# Fitting an antibody to a DUF86 protein

The surface this antibody Fv covers is mostly helical, with many acidic side chains alongside isoleucines, a tyrosine and a few lysines. It belongs to a DUF86 domain-containing protein from Campylobacterota.

Target sequence: MDKANISELIHFILQSIHLIKERFAPINSSDDFLANNDGLMRLDAISMRLQSIGEALKNIDKKERDFLLQVADKTYWSKIIKTREILTHHYIDIDAETIYDICSEKLDELEDNILKLQSKL

Starting Fv: VH: QVQLQQSGPRLVRPSQTLSLTCAISGDSNSKTSKKDSWIRQSPSRGLEWLGRTETWVWGFNYYAVSVKSRITVNPDTSRNQFTLQLNSVTPEDTALYYCARRLGTRRRSGDFEYWGQGTLVTVSS VL: QSALTQPASVSGSPGQSITISCTGTSSDVGNLRSLSWYQQHPDKAPKVLLYDASRLASGVSSRFSGSKSGNTASLTISGLQAEDQADYHCSSRTKNGVWVFGGGTKLTVL

Structure prediction before any mutation:
């Protein structure tokens, strides 16, 4: 049983969400990512953390097949994991607007779902 | 090489739903974020963006405030197309309707590079 | 009324330069985010000319140039040619991903 390992992955995801929120805080539109080197650096850092979150979720799903499904459906998790795959293999193809939309619209729901998963351990 | 081909009715009665389809061919980059939109054009309002969908990541749908209570834009990735449904149409919805595709990169916000041929839709009794 | 204001028409003679303005009139579009310019010939879909205010789209002549200052962007066409006779539209987006087009400018080449 990998409860301790899954707990570490969940903690990593929660910490990564926090870091994304910190990096995103001064960004008011997707243009701010592209405006200067600070914006580009934030875009790259946030993208790396999103990739790592997707990888951690993929690893949780491998260790406990139906664990994620206790909180949200397969489509929800598959889209997050797919974002990781695109960032890993096609980095230049994912755009600043998509990263902005994820940060502005999806992080709170993700955090809530991860906290619910933590309570199921 | 990317081509957008529109289909759908040209005459719709008031209070009915306008439904249009945009089929996409020649897409060589199936992994990118593709932001597919409906845009209409009329003499009184010019070009008017209506809404968009995104087909591969988290499924974002964004709609213009003026239509957001009546509009749905849906992807159909199995048939490489996307659709517009605009409910409860009035004569003010008479316009030339375009579908369009925007491709952004990490260094560029994106613009409407690919357009359908346009469909003139008349809303009349 | 569009939140992006363009003159209704402009005209010029072959070989001249002309400029078309696009002004953001609301707080949502006054920053002219992702400002783009489109050319539209009769019975044709628009074709992108410039993006990010001044960057030339692929395959577009360098006779087209653009700038942005404050809440106003400009499209300049140098060495005016008969084929430049068309409608020209600017576009911008709000920070929430809503796109807005200007009212359009009809260019007549005399």
């Amino acid at each position: 049983m990998d409860k301790a390992n899954i707990s570490e992955l969940i903690h990593f995801i929660l910490q990564s969400i926090h870091l994304i929120k910190e990096r995103f805080a001064p960004i008011n539109s997707s243009d701010d990512f592209l405006a200067n080197n600070d914006g580009l650096m934030r875009l790259d850092a946030i993208s790396m953390r999103l990739q790592s979150i997707g990888e951690a979720l993929k690893n949780i799903d491998k260790k406990e097949r139906d664990f994620l499904l206790q909180v949200a459906d397969k489509t929800y998790w598959s889209k997050i994991i797919k974002t990781r795959e695109i960032l890993t293999h096609h980095y230049i193809d994912i755009d600043a607007e998509t990263i902005y939309d994820i940060c502005s619209e999806k992080l709170d729901e993700l955090e809530d779902n991860i906290l619910k998963l933590q309570s199921k351990l | 090489q990317v081509q957008l081909q529109q289909s759908g009715p040209r005459l719709v009665r008031p209070s009915q739903t306008l439904s249009l389809t945009c089929a996409i061919s020649g897409d060589s980059n199936s992994k990118t974020s593709k932001k597919d939109s409906w845009i209409r054009q009329s003499p009184s309002r010019g070009l008017e963006w209506l809404g968009r969908t995104e087909t591969w990541v988290w499924g974002f749908n964004y709609y213009a405030v003026s239509v957001k209570s009546r509009i749905t834009v849906n992807p159909d990735t199995s048939r490489n197309q996307f659709t517009l449904q605009l409910n409860s149409v009035t004569p003010e919805d008479t316009a030339l309707y375009y579908c369009a595709r925007r491709l952004g990169t990490r260094r560029r916000s994106g613009d409407f590079e690919y357009w359908g041929q346009g469909t003139l839709v008349t809303v009349s009794s | 009324q569009s939140a992006l204001t363009q003159p209704a028409s402009v005209s010029g003679s072959p070989g001249q330069s002309i400029t078309i303005s696009c002004t953001g009139t609301s707080s949502d579009v006054g920053n002219l985010r992702s400002l783009s310019w489109y050319q539209q010939h009769p019975d044709k879909a628009p074709k992108v000319l410039l993006y990010d205010a001044s960057r030339l789209a692929s395959g577009v002549s360098s006779r087209f140039s653009g700038s942005k200052s404050g809440n106003t962007a400009s499209l300049t066409i140098s060495g005016l040619q008969a084929e430049d006779q068309a409608d020209y539209h600017c576009s911008s987006r709000t920070k929430n991903g809503v796109w807005v087009f200007g009212g359009g400018t009809k260019l007549t080449v005399l």

All structures here, and all verdicts on whether binding rises, falls or holds, are computed rather than measured. HC and LC mark the antibody's heavy and light chains, and unprefixed residues are the target's. Numbering runs sequentially along each chain. Each design is built on the best so far, the incumbent, and replaces it only by outranking it.

## HC T105G

Problem: HC T105 grazes I94, D95 and A96. Would glycine be an affinity-maturing change?

Solution: No, predicted affinity stays flat. Glycine skims the same residues, suggesting that the threonine side chain adds little.

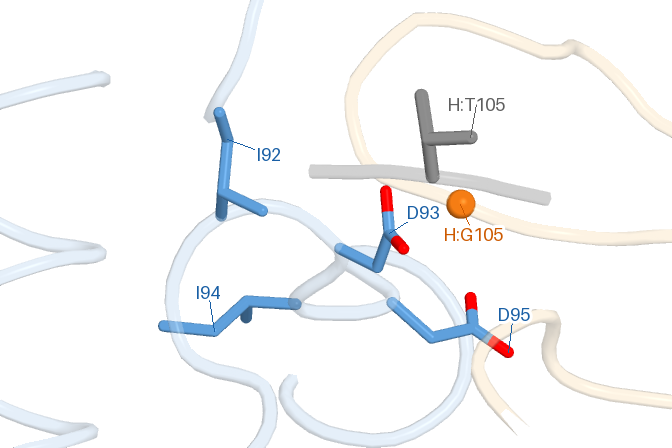
HC T105G near I94 and D95, with the old side chain gray, the new residue orange and target residues blue. Here and below, any dashes link polar atoms that lie close in one sampled model; a bond that most other predictions lack is treated as absent in the text.

## HC F60D

Problem: HC F60 rests against D101, I102 and K106. How does an aspartate variant stack up against the incumbent?

Solution: Roughly level in predicted binding. Aspartate gives up D101 and I102 but forms a salt bridge with K106, which may offset the lost packing.

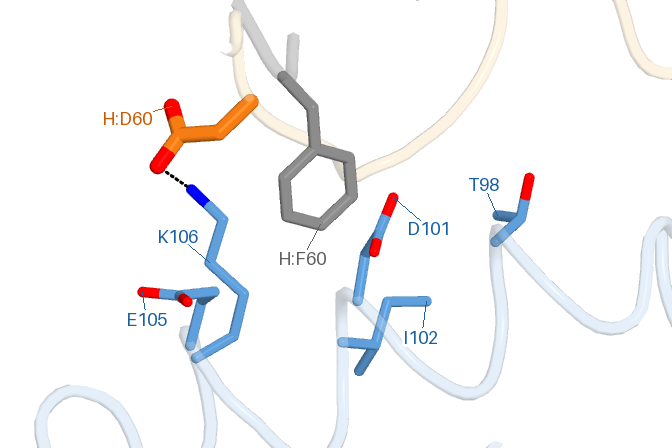
HC F60D beside D101, I102 and K106.

## HC G59M/R107K

Problem: HC G59 lightly touches K79, while HC R107 brushes L34 and L40. Tighter or looser binding after these substitutions?

Solution: Neither, really, in the prediction. Methionine lies against K79, its backbone hydrogen-bonds to K106, and the lysine grazes L34. The added contacts bring no evident benefit.

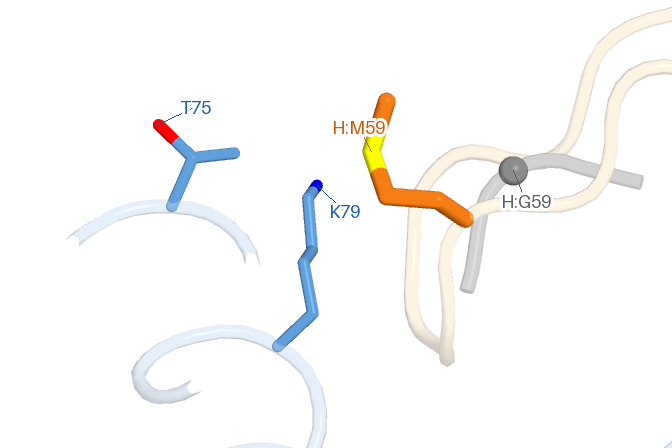
HC G59M with T75 and K79.

## HC R106K

Problem: HC R106 forms a salt bridge with D44, hydrogen-bonds to S47 and packs against L43, Y91, I92 and I94. Is lysine worth trying?

Solution: Probably not; binding is predicted to fall. Lysine keeps only I92. The charge is unchanged, so arginine's reach and flat, multi-donor guanidinium group probably matter.

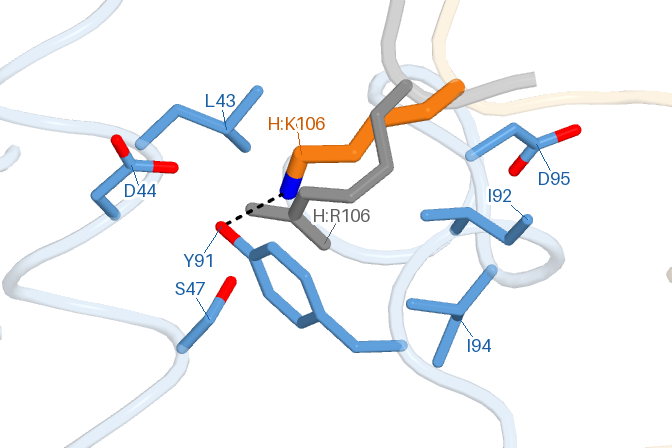
HC R106K among D44, S47, Y91 and I92.

## HC G59S/R107K

Problem: HC G59 has only faint contact with K79, as does HC R107 with L34 and L40. Would this pair mature affinity?

Solution: No, computed affinity holds steady. Serine hydrogen-bonds to K79 and, through its backbone, K106, while the lysine finds no lasting partner. The new bonds may merely replace bonds to water.

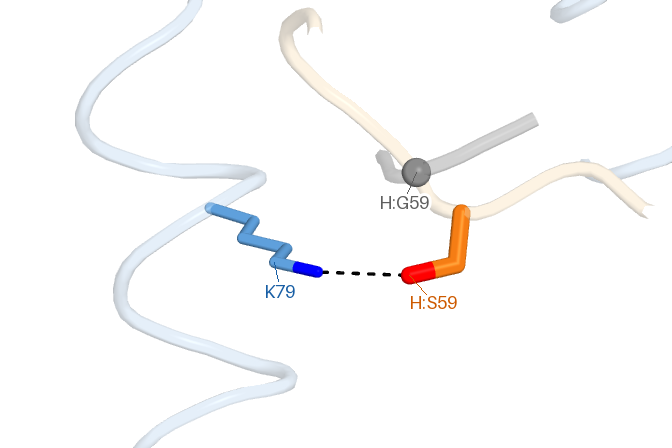
HC G59S next to K79.

## HC K31S/R52N/G59Y/T105G

Problem: HC K31 leans on H90, and HC R52 forms salt bridges with E97 and D101. HC G59 skims K79, and HC T105 skims I94 through A96. How does this design compare?

Solution: Ahead in predicted binding, so it becomes the incumbent. Serine keeps H90, tyrosine packs against K79, and glycine grazes D95 and A96. Asparagine loses both salt bridges, while LC R93 gains one with D101. No single substitution can take the credit.

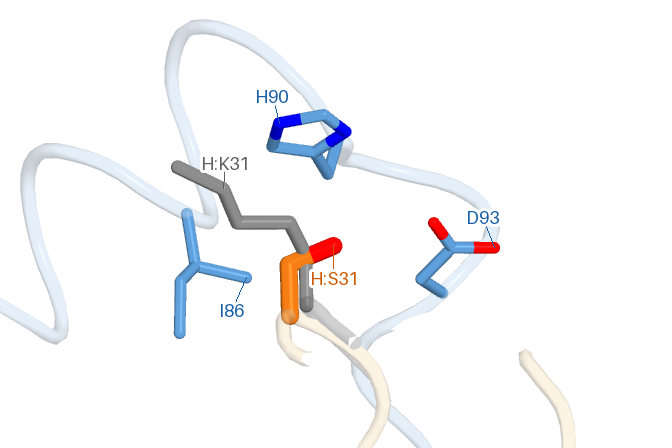
HC K31S near I86, H90 and D93.

## HC W58E/LC R93E

Problem: HC W58 nestles against I80, I102 and K106. LC R93 contacts E97 and pairs with D101. Tighter or looser with glutamate at both?

Solution: Far looser, by prediction, and the antibody cannot be placed reliably. Lost hydrophobic packing and repulsion from E97 and D101 are both plausible causes.

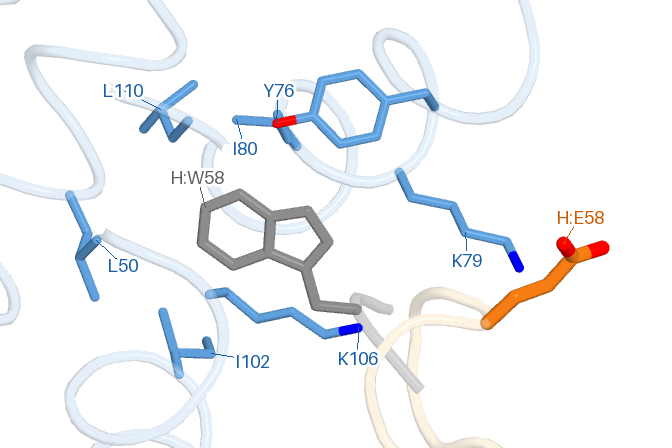
HC W58E laid onto the incumbent's pose, near I80, I102, K106 and L110.

## LC R33N

Problem: LC R33 touches S29 and hydrogen-bonds to the N28 backbone. Is asparagine worth it?

Solution: Not for binding; no change is expected. Asparagine hydrogen-bonds to S29 and packs against S29 and D31. HC contacts with H90 and T83 disappear, perhaps cancelling any gain.

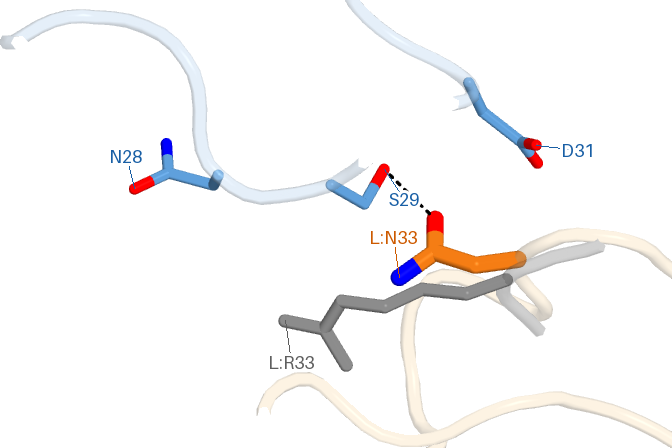
LC R33N beside N28, S29 and D31.

## HC S33T/G104P

Problem: HC S33 hydrogen-bonds to T98, and HC G104 brushes D95. Would these substitutions count as affinity maturation?

Solution: No, they erode predicted affinity. Threonine loses the T98 bond and only grazes D93, while proline presses against D95. The missing bond or a stiffened loop could be responsible.

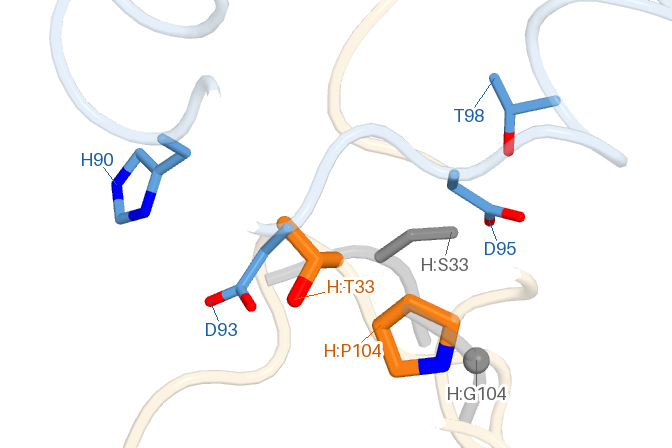
HC S33T/G104P with D93, D95 and T98.

## HC F60W/LC W99N

Problem: HC F60 covers D101, I102, E105 and K106, while LC W99 hardly reaches E97. Where does this variant stand against the incumbent?

Solution: Ahead of it in modelled binding, and both substitutions carry forward. The new tryptophan covers D101, I102 and K106, asparagine has no stable contact, and HC K35 gains a salt bridge with D101. That bridge or the broader ring may help, but the substitutions' effects cannot be separated.

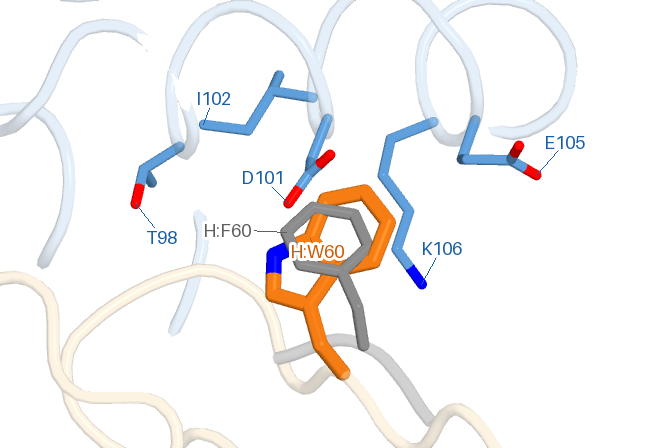
HC F60W beside D101, I102, E105 and K106.

## LC R33N with HC W60 and LC N99

Problem: LC R33 still meets S29 and the N28 backbone. Tighter or looser with asparagine in this incumbent?

Solution: Tighter, the prediction says, and it is kept. Asparagine again packs against S29 and D31, but now hydrogen-bonds to S29, S30 and the D31 backbone, while LC S34 releases S30. The fuller network may explain why the same substitution helps in this background.

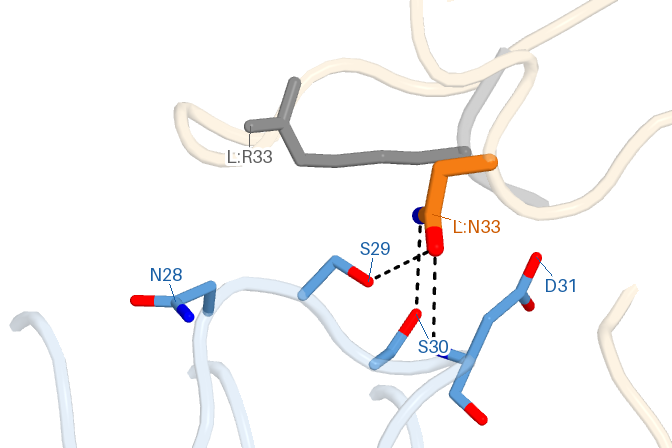
LC R33N with N28, S29, S30 and D31.

## HC T55D/V57L/R106M and LC N33H

Problem: HC T55 has no regular partner, and HC V57 touches T83 and T98. HC R106 engages D44, S47, Y91 and I92, and LC N33 bonds to S29, S30 and D31. Are these changes worthwhile?

Solution: Probably not; a large drop in binding is predicted. Aspartate stays unengaged and leucine adds I86 and I94, but methionine merely brushes I92 and histidine keeps only packing with S29. Dismantling two polar networks is the likely cost.

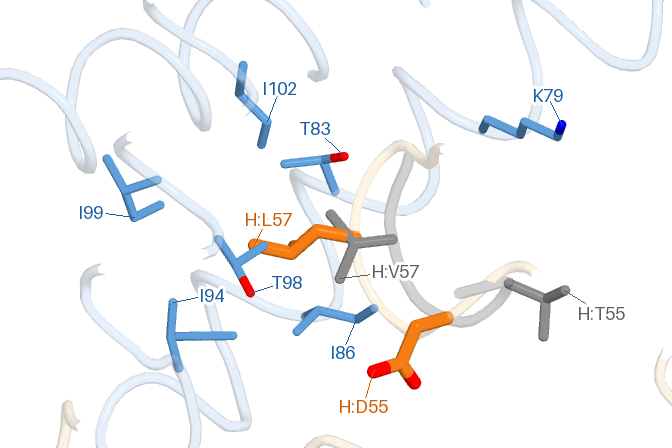
HC V57L/T55D near T83, I86, I94 and T98.

## HC Y59H/G104D/G105Q and LC N96S

Problem: HC G105 shares a backbone hydrogen bond with A96. HC Y59 skims K79 and K106, HC G104 skims D95, and LC N96 skims E105. Would this set mature affinity?

Solution: No, computed affinity erodes sharply. Aspartate sits against the like-charged D95 and glutamine loses the A96 bond, both plausible penalties. Histidine remains peripheral, and serine makes no steady contact.

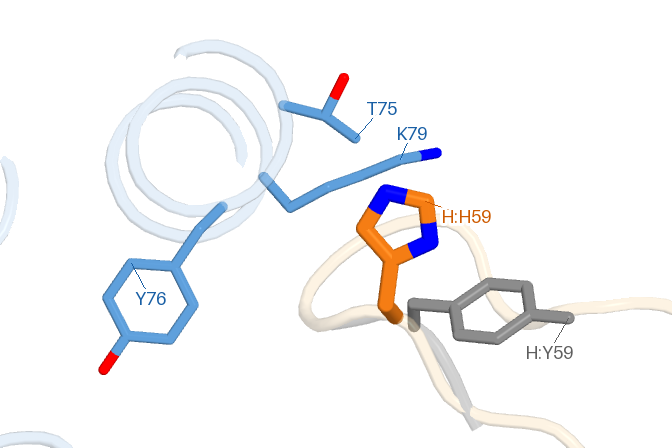
HC Y59H with T75, Y76 and K79.

## HC S31K/W56D

Problem: HC S31 touches and hydrogen-bonds to H90, while HC W56 grazes K82 and I86. How does this design stack up?

Solution: Ahead on predicted binding, making it the incumbent. The restored lysine leaves H90, and aspartate only brushes K79 and K82. The benefit may be indirect: HC E54 gains a salt bridge with K79, HC V57 meets K82, and HC S33 bonds to the D93 backbone.

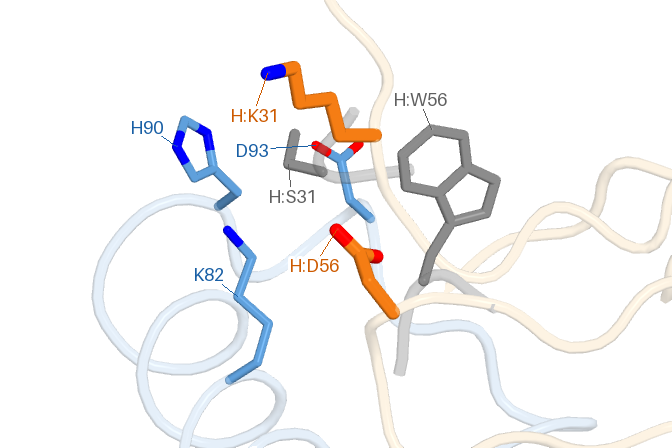
HC S31K/W56D near K82, H90 and D93.

## LC L32D

Problem: LC L32 makes glancing contact with D31. Tighter or looser with aspartate?

Solution: Much looser, as modelled, with no trustworthy bound arrangement. Repulsion from D31 is a reasonable guess, though there are no contacts to confirm it.

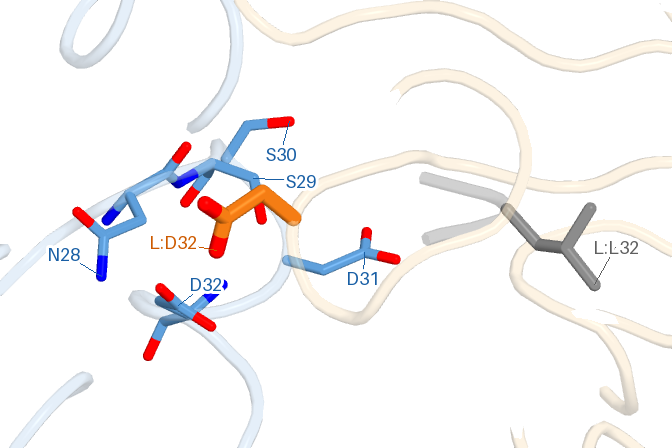
LC L32D laid onto the incumbent's pose, near the target's S29, S30, D31 and D32.

## The resulting antibody

The best design is the one produced by HC S31K/W56D, and its predicted binding is far better than the start's. It carries HC R52N/W56D/G59Y/F60W/T105G and LC R33N/W99N, and its interface is modelled with confidence.

Final Fv: VH: QVQLQQSGPRLVRPSQTLSLTCAISGDSNSKTSKKDSWIRQSPSRGLEWLGNTETDVWYWNYYAVSVKSRITVNPDTSRNQFTLQLNSVTPEDTALYYCARRLGGRRRSGDFEYWGQGTLVTVSS VL: QSALTQPASVSGSPGQSITISCTGTSSDVGNLNSLSWYQQHPDKAPKVLLYDASRLASGVSSRFSGSKSGNTASLTISGLQAEDQADYHCSSRTKNGVNVFGGGTKLTVL

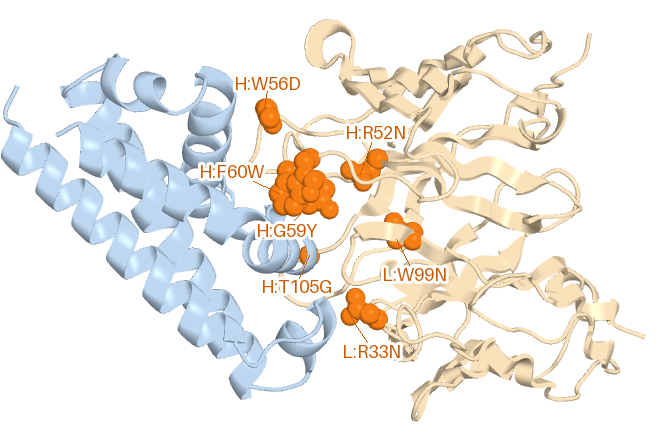
The final complex, with the target pale blue, the antibody pale orange and side chains that differ from the start as orange spheres.

## What this target wants

The predictions favor aromatic side chains around I102 and K106, supplied by HC W58 and HC W60, although aspartate is tolerated in place of HC F60. They favor arginine specifically at HC 106, facing D44, S47 and Y91. HC K35, HC R102 and LC R93 offer positive charge to D95, E97 and D101, while HC E54 answers K79.

Small and polar residues complete the preferred interface: glycines at HC 104 and 105 beside D95 and A96, serine at HC 33 and, depending on background, asparagine at LC 33 for S29 through D31.

The predictions argue against acidic substitutions facing D31, D95 or D101, and against trading hydrogen-bond networks for extra packing, though several of these warnings rest on substitutions made together.